# Minibinder substitutions against the GemA protein

Target, the GemA protein: MTFTDSAASRKADLAKIHIAKKQLGLDDDTYRAMLQAHGGTSSSKDLTSAGAARVLAHLRRAGFKATAPSKGRRPSTTADRSALLGKIEAQLADAGRPWSYADSMANRMFKVDKVSWLDAEQMGKIIAALSYDAQRRSPVKTGE

Starting binder: SYHYSPREMEARRLMKTFSDNLEKYGEDLSQEYMENTLEELRNIISFAGLKYLLAVDPEFDKQFDKLMDKLD

A model of the two together, with the target as the first chain:
């Protein structure tokens, strides 16, 4: 069966290119120069299928490696965000609250339905709010 | 559904949620959110799975285009 979907293949290649940019740590100027030199355009959305293939071939020579889907249930994040999500998870566990509690906070504070979708600054504000809530629930201890 | 694996269903839900968030929150969504959405999608399905969904699910295809536009 011939299933024509050069558009789907091109779009998947664009996804690979964006992932490779991040994996290789390319700044925008370097990235756009690479797109121009190898793909013929400075914008990834303007790449042809052939242009995207040439860019990917270059990125593979530069060390890009496609990765398999991660294993486990933890949200995929950068190292900093992963640590912040771990802190949020610990605070929720200490308070006996589900993840949906943090998602509700993210919605109220930032209009985002999942706390895992917040940036690091926003996650820090969630952590601060959870810390304040925990302090309000725990009476100030007097010395013995 | 009958035609989608659990991972493909999860990817479809992610992109539906992304599209709904973009509609609802627009400019309040950070560039980091856009990047993280793509990373999460990569962690759910393979690139072959991505090509499959782009080919057979018009809503997923439209939602994916919105994400790529924000990343460009």
């Amino acid at each position: 069966m011939t299933f024509t979907d050069s558009a789907a293949s091109r779009k998947a290649d664009l996804a690979k290119i964006h992932i490779a940019k991040k994996q290789l740590g390319l700044d925008d100027d370097t990235y756009r120069a690479m797109l121009q030199a190898h793909g013929g355009t400075s914008s990834s959305k303007d790449l042809t299928s052939a242009g995207a293939a040439r860019v990917l071939a270059h990125l593979r020579r530069a060390g890009f490696k496609a990765t398999a889907p991660s294993k486990g249930r933890r949200p995929s994040t950068t190292a900093d965000r992963s640590a912040l999500l771990g802190k949020i998870e610990a605070q929720l566990a200490d308070a006996g609250r589900p993840w949906s509690y943090a998602d509700s906070m993210a919605n109220r504070m930032f209009k985002v339905d999942k706390v895992s979708w917040l940036d690091a600054e926003q996650m820090g504000k969630i952590i601060a709010a959870l810390s304040y809530d925990a302090q309000r629930r725990s009476p100030v201890k007097t010395g013995e | 559904s009958y035609h989608y694996s659990p991972r493909e269903m999860e990817a479809r839900r992610l992109m539906k949620t992304f599209s709904d968030n973009l509609e609802k929150y627009g400019e309040d969504l950070s560039q980091e959110y856009m990047e993280n959405t793509l990373e999460e999608l990569r962690n759910i399905i393979s690139f072959a799975g991505l090509k499959y969904l782009l080919a057979v699910d018009p809503e997923f295809d439209k939602q994916f285009d919105k994400l790529m536009d924000k990343l460009d």

All structures and binding outcomes described here come from computational prediction, and none is measured.

## Round 1: p.Glu39Tyr

With p.Glu39Tyr, the modelled complex seems about as tightly bound, so the starting binder remains the working design. Glu39, in binder helix 2, only grazes target Ile19 and Lys22, and the tyrosine only grazes Ile19, so its ring apparently finds little to cover. The binder shifts and its Arg42 loses a hydrogen bond to target Thr67, at no evident cost.

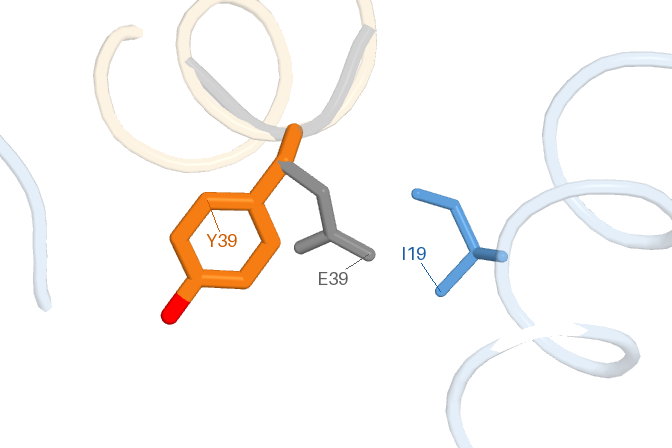
The p.Glu39Tyr site, with the old side chain in gray, the new one in orange and target Ile19 in blue. Here and below, any dashes link polar atoms that lie close in one sampled model; the text goes by what most predictions agree on, which may be fewer bonds.

## Round 2: p.Tyr25Gln and p.Asp72Glu

The p.Tyr25Gln, p.Asp72Glu variant versus the working design: they are predicted to bind about the same, and neither substitution is kept. Position 25, in binder helix 1, makes no lasting contact with either side chain. The binder's terminal Asp72 hydrogen bonds to target Arg32, Ser43 and Ser44 and rests against Lys45, whereas the longer glutamate merely brushes His18 and Lys45.

The pose moves and the bond to target Thr67 goes, but binder Glu39 gains a salt bridge to target Lys22 and binder Met68 meets target Leu14. These gains may offset the losses.

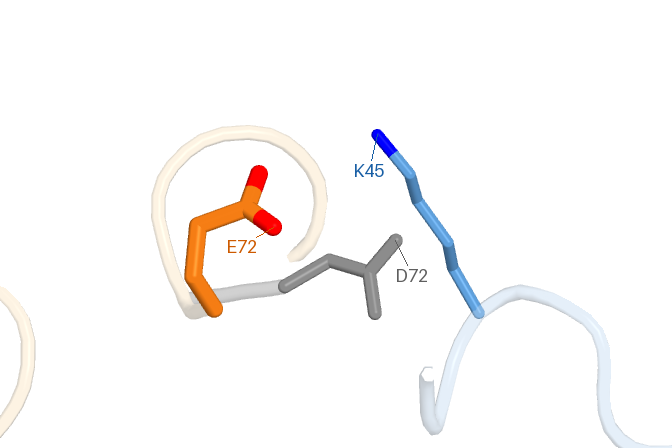
The p.Asp72Glu site beside target Lys45.

## Round 3: p.Glu32Asp

There is reason to expect that p.Glu32Asp makes binding neither stronger nor weaker, and it is set aside. Neither acid engages the target from this spot in binder helix 2, which probably explains why length matters little. The binder shifts, again losing its bond to target Thr67.

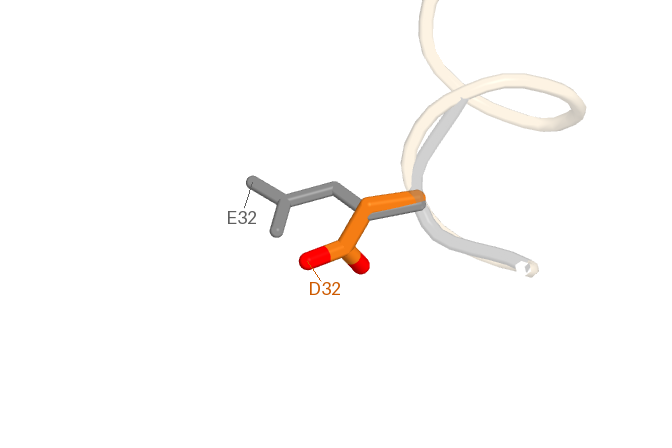
The p.Glu32Asp site, with no target residue near enough to draw.

## Round 4: p.Leu14Ile, p.Tyr33Trp, p.Leu71Ser and p.Asp72Glu

Against the target, the variant with p.Leu14Ile, p.Tyr33Trp, p.Leu71Ser and p.Asp72Glu is predicted to perform worse than the working design, and is dropped. It cannot be placed reliably, so only the old contacts offer clues. Binder Leu14 and Tyr33 have no stable partners on the target, while Leu71, in helix 4, lies against target His18. A small polar serine could give up that packing just as glutamate disturbs the terminal hydrogen bonds, but no single substitution can be blamed.

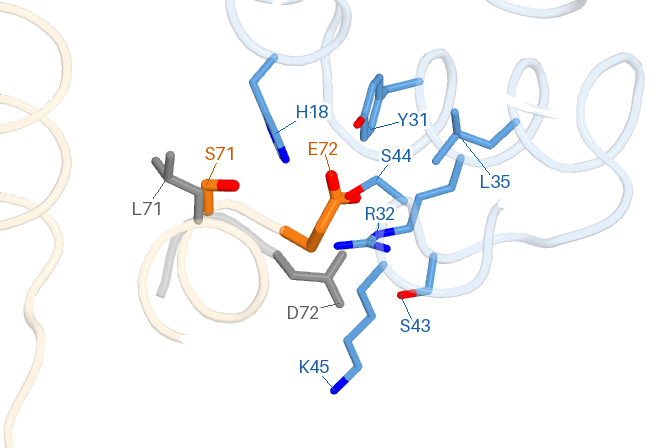
The p.Leu71Ser and p.Asp72Glu sites overlaid on the earlier pose, near target His18, Arg32, Ser43, Ser44 and Lys45.

## Round 5: p.Asn43Arg

Should the binder carry p.Asn43Arg, its predicted affinity holds steady, so the working design stands. Asn43, in binder helix 2, skims target Pro69 and Ser70. In the shifted pose the arginine finds no regular partner, so its charge seems to go unused.

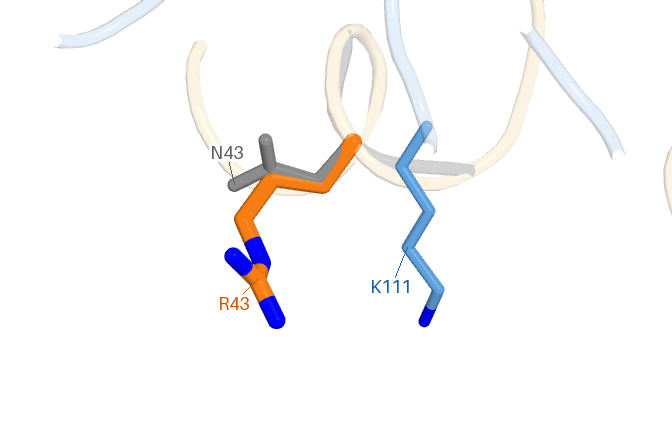
The p.Asn43Arg site with target Lys111.

## Round 6: p.Asp28Tyr and p.Arg42Lys

With p.Asp28Tyr and p.Arg42Lys, the computed complex seems just as tightly bound, and the pair is not retained. Binder loop position 28 stays out of the interface. In helix 2, Lys42 reproduces the arginine's packing against target Ile19 and its hydrogen bond to Thr67, as suits another long, positively charged side chain. Binder Met68 picks up target Leu14 without apparent benefit.

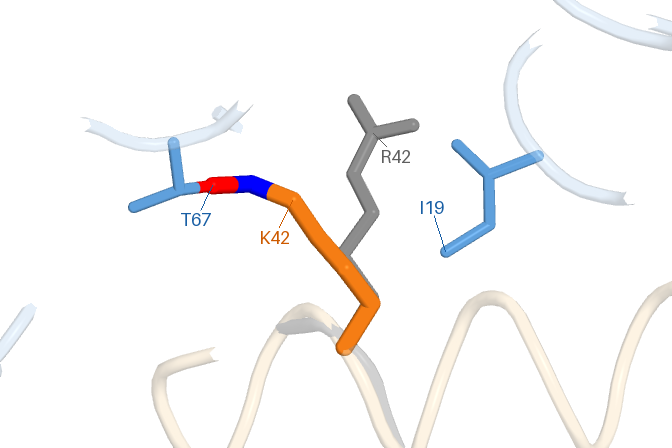
The p.Arg42Lys site with target Ile19 and Thr67.

## Round 7: p.Leu54Tyr

Set beside the working design, the p.Leu54Tyr variant is predicted to bind more weakly, and leucine stays. Leu54, in binder helix 3, fits against target Ala8 and Lys11. The variant has no dependable pose, but a plausible reading is that tyrosine is too bulky to sit so close to the target helix.

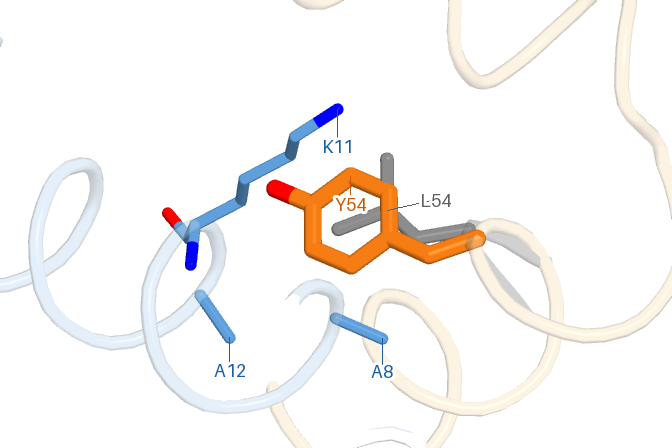
The p.Leu54Tyr site overlaid on the earlier pose, with target Ala8, Lys11 and Ala12.

## Round 8: p.Phe47Leu

There is reason to expect that p.Phe47Leu weakens binding, so it is not adopted. Phe47, in binder helix 3, spans target Lys16, Ile19 and Ala66. Leucine is also hydrophobic but may be too small to cover that surface, although the variant's placement is too uncertain to confirm this.

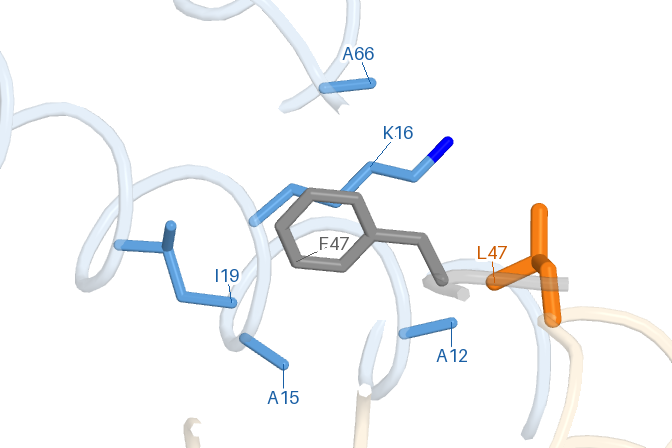
The p.Phe47Leu site among target Ala12, Ala15, Lys16, Ile19 and Ala66.

## Round 9: p.Leu29Met, p.Ile45Val, p.Phe47Tyr and p.Leu54Ile

The variant with p.Leu29Met, p.Ile45Val, p.Phe47Tyr and p.Leu54Ile performs on par with the working design in the predictions, and is not carried forward. Binder position 29 stays clear of the target, and Val45 gives up a faint touch on target Pro69. Binder Tyr47 keeps target Lys16, trades Ile19 and Ala66 for Ala12, and hydrogen bonds to Asp13. Binder Ile54 preserves the leucine's contacts.

The shifted binder also gains packing on target Leu14 and loses the bond to Thr67. An aromatic ring at 47 and an aliphatic chain at 54 seem sufficient, though opposing effects could be cancelling.

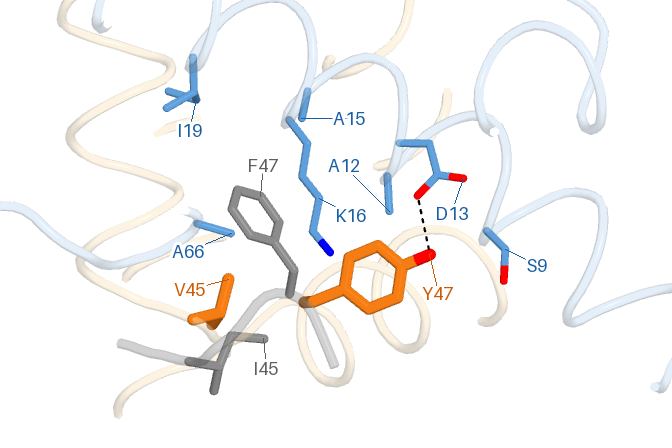
The p.Phe47Tyr and p.Ile45Val sites, with target residues including Ala12, Asp13 and Lys16.

## Round 10: p.Phe64Asp

Should the binder carry p.Phe64Asp, its affinity is expected to fall sharply, so phenylalanine is retained. Phe64, in binder helix 4, covers target Lys11 and Ala15, and the variant yields no trustworthy pose. Binder Asp61 and Asp65 already form salt bridges with that lysine, so another acid probably adds little while removing a broad nonpolar contact.

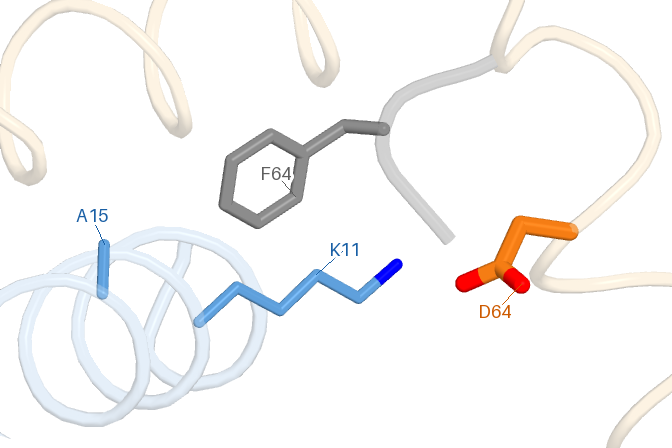
The p.Phe64Asp site overlaid on the earlier pose, with target Lys11 and Ala15.

## Round 11: p.Ser46Gly

With p.Ser46Gly, the modelled complex seems far more tightly bound, and this variant becomes the working design. Ser46, in the loop between binder helices 2 and 3, lightly touches target Pro69, while glycine makes no persistent contact. The pose shifts and binder Lys51 leaves target Ala12.

These contacts do not explain the gain. Glycine allows backbone angles that are unfavorable for other residues, so it may ease the turn and let the helices settle differently.

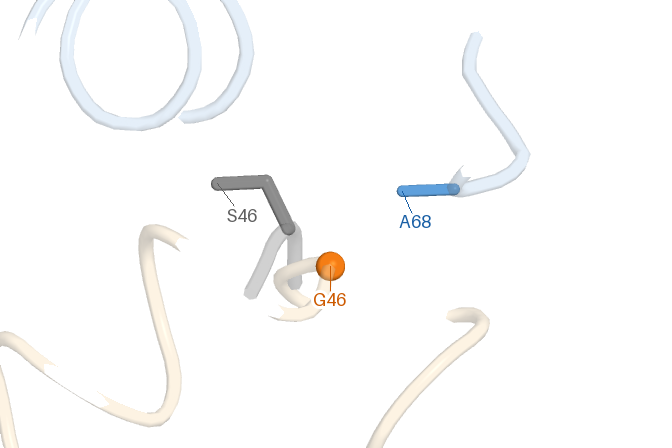
The p.Ser46Gly site near target Ala68.

## Round 12: p.His3Val and p.Phe64Lys

The p.His3Val, p.Phe64Lys variant versus the new working design: the variant is predicted to bind far more weakly, and is discarded. Beforehand, binder loop residue His3 only grazes target Thr142, while binder Phe64 leans on target Lys11. The new contacts cannot be assigned with confidence. Losing the ring and putting a positive charge beside that lysine is the likelier cause, consistent with round 10, though p.His3Val is not tested alone.

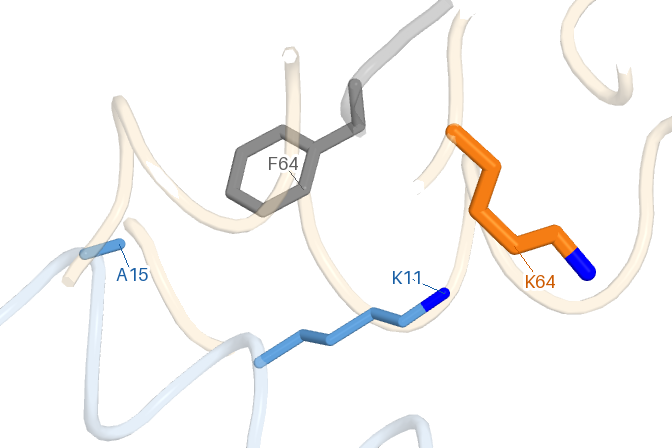
The p.Phe64Lys site overlaid on the earlier pose, with target Lys11 and Ala15.

## Round 13: p.Asp20Asn and p.Lys51Glu

There is reason to expect that p.Asp20Asn and p.Lys51Glu together strengthen binding, and both enter the working design. Position 20, in binder helix 1, is off the interface before and after. In helix 3, Glu51 sits against target Ala8 and Ser9 as the lysine does, despite a shift in pose. An acid may better suit this lysine-rich target helix, but the contacts do not establish that or show which substitution matters.

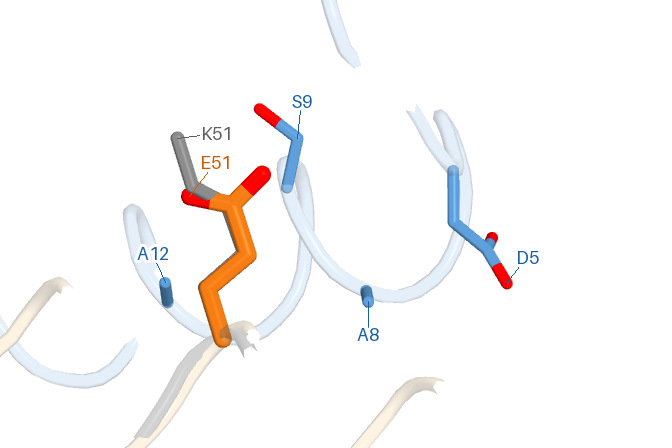
The p.Lys51Glu site with target Asp5, Ala8, Ser9 and Ala12.

## Round 14: p.Glu39Tyr, p.Arg42Asn, p.Glu51Ile and p.Leu71Val

Against the target, the variant with p.Glu39Tyr, p.Arg42Asn, p.Glu51Ile and p.Leu71Val is computed to perform far worse than the working design, and is rejected. Binder positions 39 and 42 still meet target Ile19, though the shorter Asn42 loses target Pro69. Binder Ile51 adds target Ala12 to its contacts, and binder Val71 stays on target His18. In the altered pose, binder Leu50 and Met68 also reach target Ala12 and His18, respectively.

The added packing leaves the large drop unexplained. Removing charged side chains or shortening those at 42 and 71 may contribute.

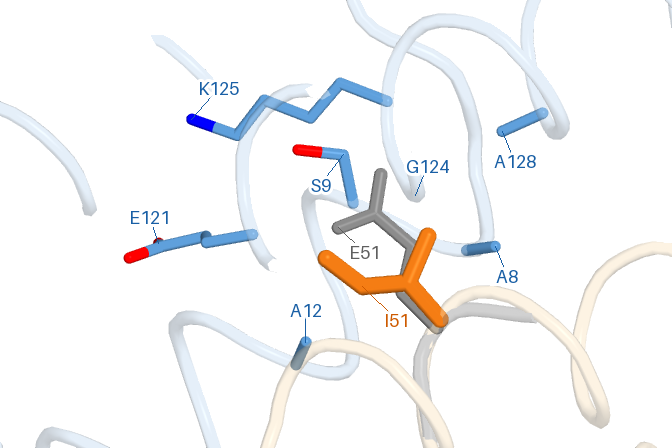
The p.Glu51Ile site, with target residues including Ala8, Ser9 and Ala12.

## Round 15: p.Phe47Val

Should the binder carry p.Phe47Val, its predicted affinity falls, and the working design is unchanged. Binder Phe47 now contacts target Ala15, Lys16, Ile19 and Ala66, of which valine reaches only Lys16. The shifted pose brings a salt bridge between binder Asp69 and target Lys45, apparently too little to compensate. As with leucine, a smaller aliphatic group seems a poor replacement for the ring.

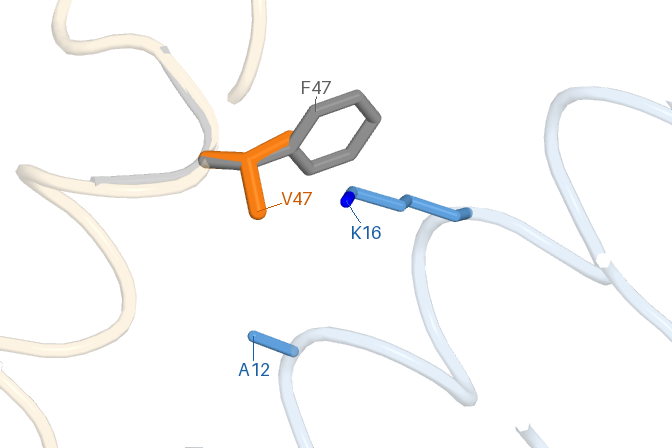
The p.Phe47Val site with target Ala12 and Lys16.

## Round 16: p.Asn36Trp, p.Arg42Leu, p.Asn43Tyr and p.Met68Tyr

With p.Asn36Trp, p.Arg42Leu, p.Asn43Tyr and p.Met68Tyr, the modelled complex seems more tightly bound, and all four are kept. In binder helix 2, Trp36 packs against target Trp117, which the asparagine only skims. Binder Leu42 keeps target Ile19 but not Pro69, and binder Tyr43 has no lasting contact. In helix 4, the glancing Met68 gives way to a tyrosine that lies against target Leu14 and Lys45 and hydrogen bonds to Ser44 and the Leu14 backbone.

As the pose adjusts, binder Glu35 hydrogen bonds to target His18, binder Glu39 forms a salt bridge with target Lys22, and binder Leu38 moves from target Ala15 to His18. The rings at 36 and 68 plausibly fill underused space, but their effects are not isolated.

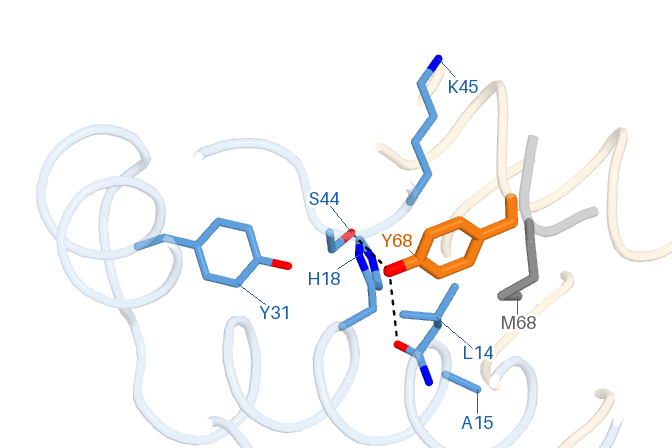
The p.Met68Tyr site with target Leu14, Ala15, His18, Tyr31, Ser44 and Lys45.

## The resulting design

The best design overall is that of round 16, which is predicted to bind far better than the start and has a confidently modelled interface. It carries p.Asp20Asn, p.Asn36Trp, p.Arg42Leu, p.Asn43Tyr, p.Ser46Gly, p.Lys51Glu and p.Met68Tyr.

Final binder: SYHYSPREMEARRLMKTFSNNLEKYGEDLSQEYMEWTLEELLYIIGFAGLEYLLAVDPEFDKQFDKLYDKLD

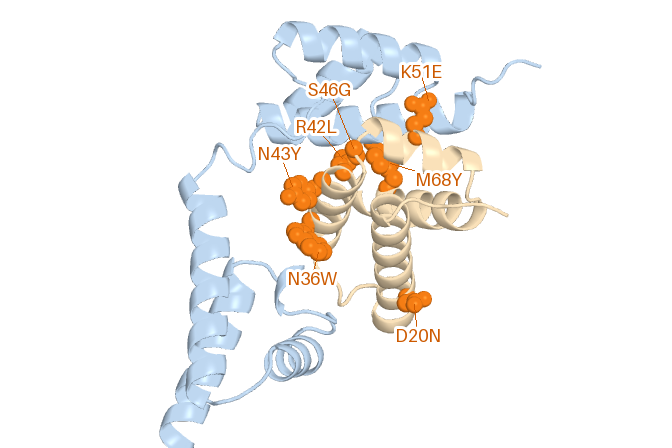
The whole final complex, with the target in pale blue, the binder in pale orange and side chains that differ from the start as orange spheres.

## What GemA wants from a binder

The predictions favor nonpolar coverage of the target helix from Ala8 to Lys22. On the binder, that means an aromatic ring at 47, phenylalanine at 64 and leucine or isoleucine at 54, with Leu38, Leu42 and Leu71 around target His18 and Ile19. Binder acids border this patch: Asp61 and Asp65 pair with target Lys11 and Glu39 with target Lys22, while Glu35, Glu51 and Asp72 supply hydrogen bonds.

Glycine at binder position 46 gives the clearest gain from a single substitution. Glu51, Trp36 and Tyr68 are favored too, though only as members of combinations. The predictions argue against a charge at 64, smaller aliphatic residues at 47 and tyrosine at 54, and less certainly against shortening Leu71.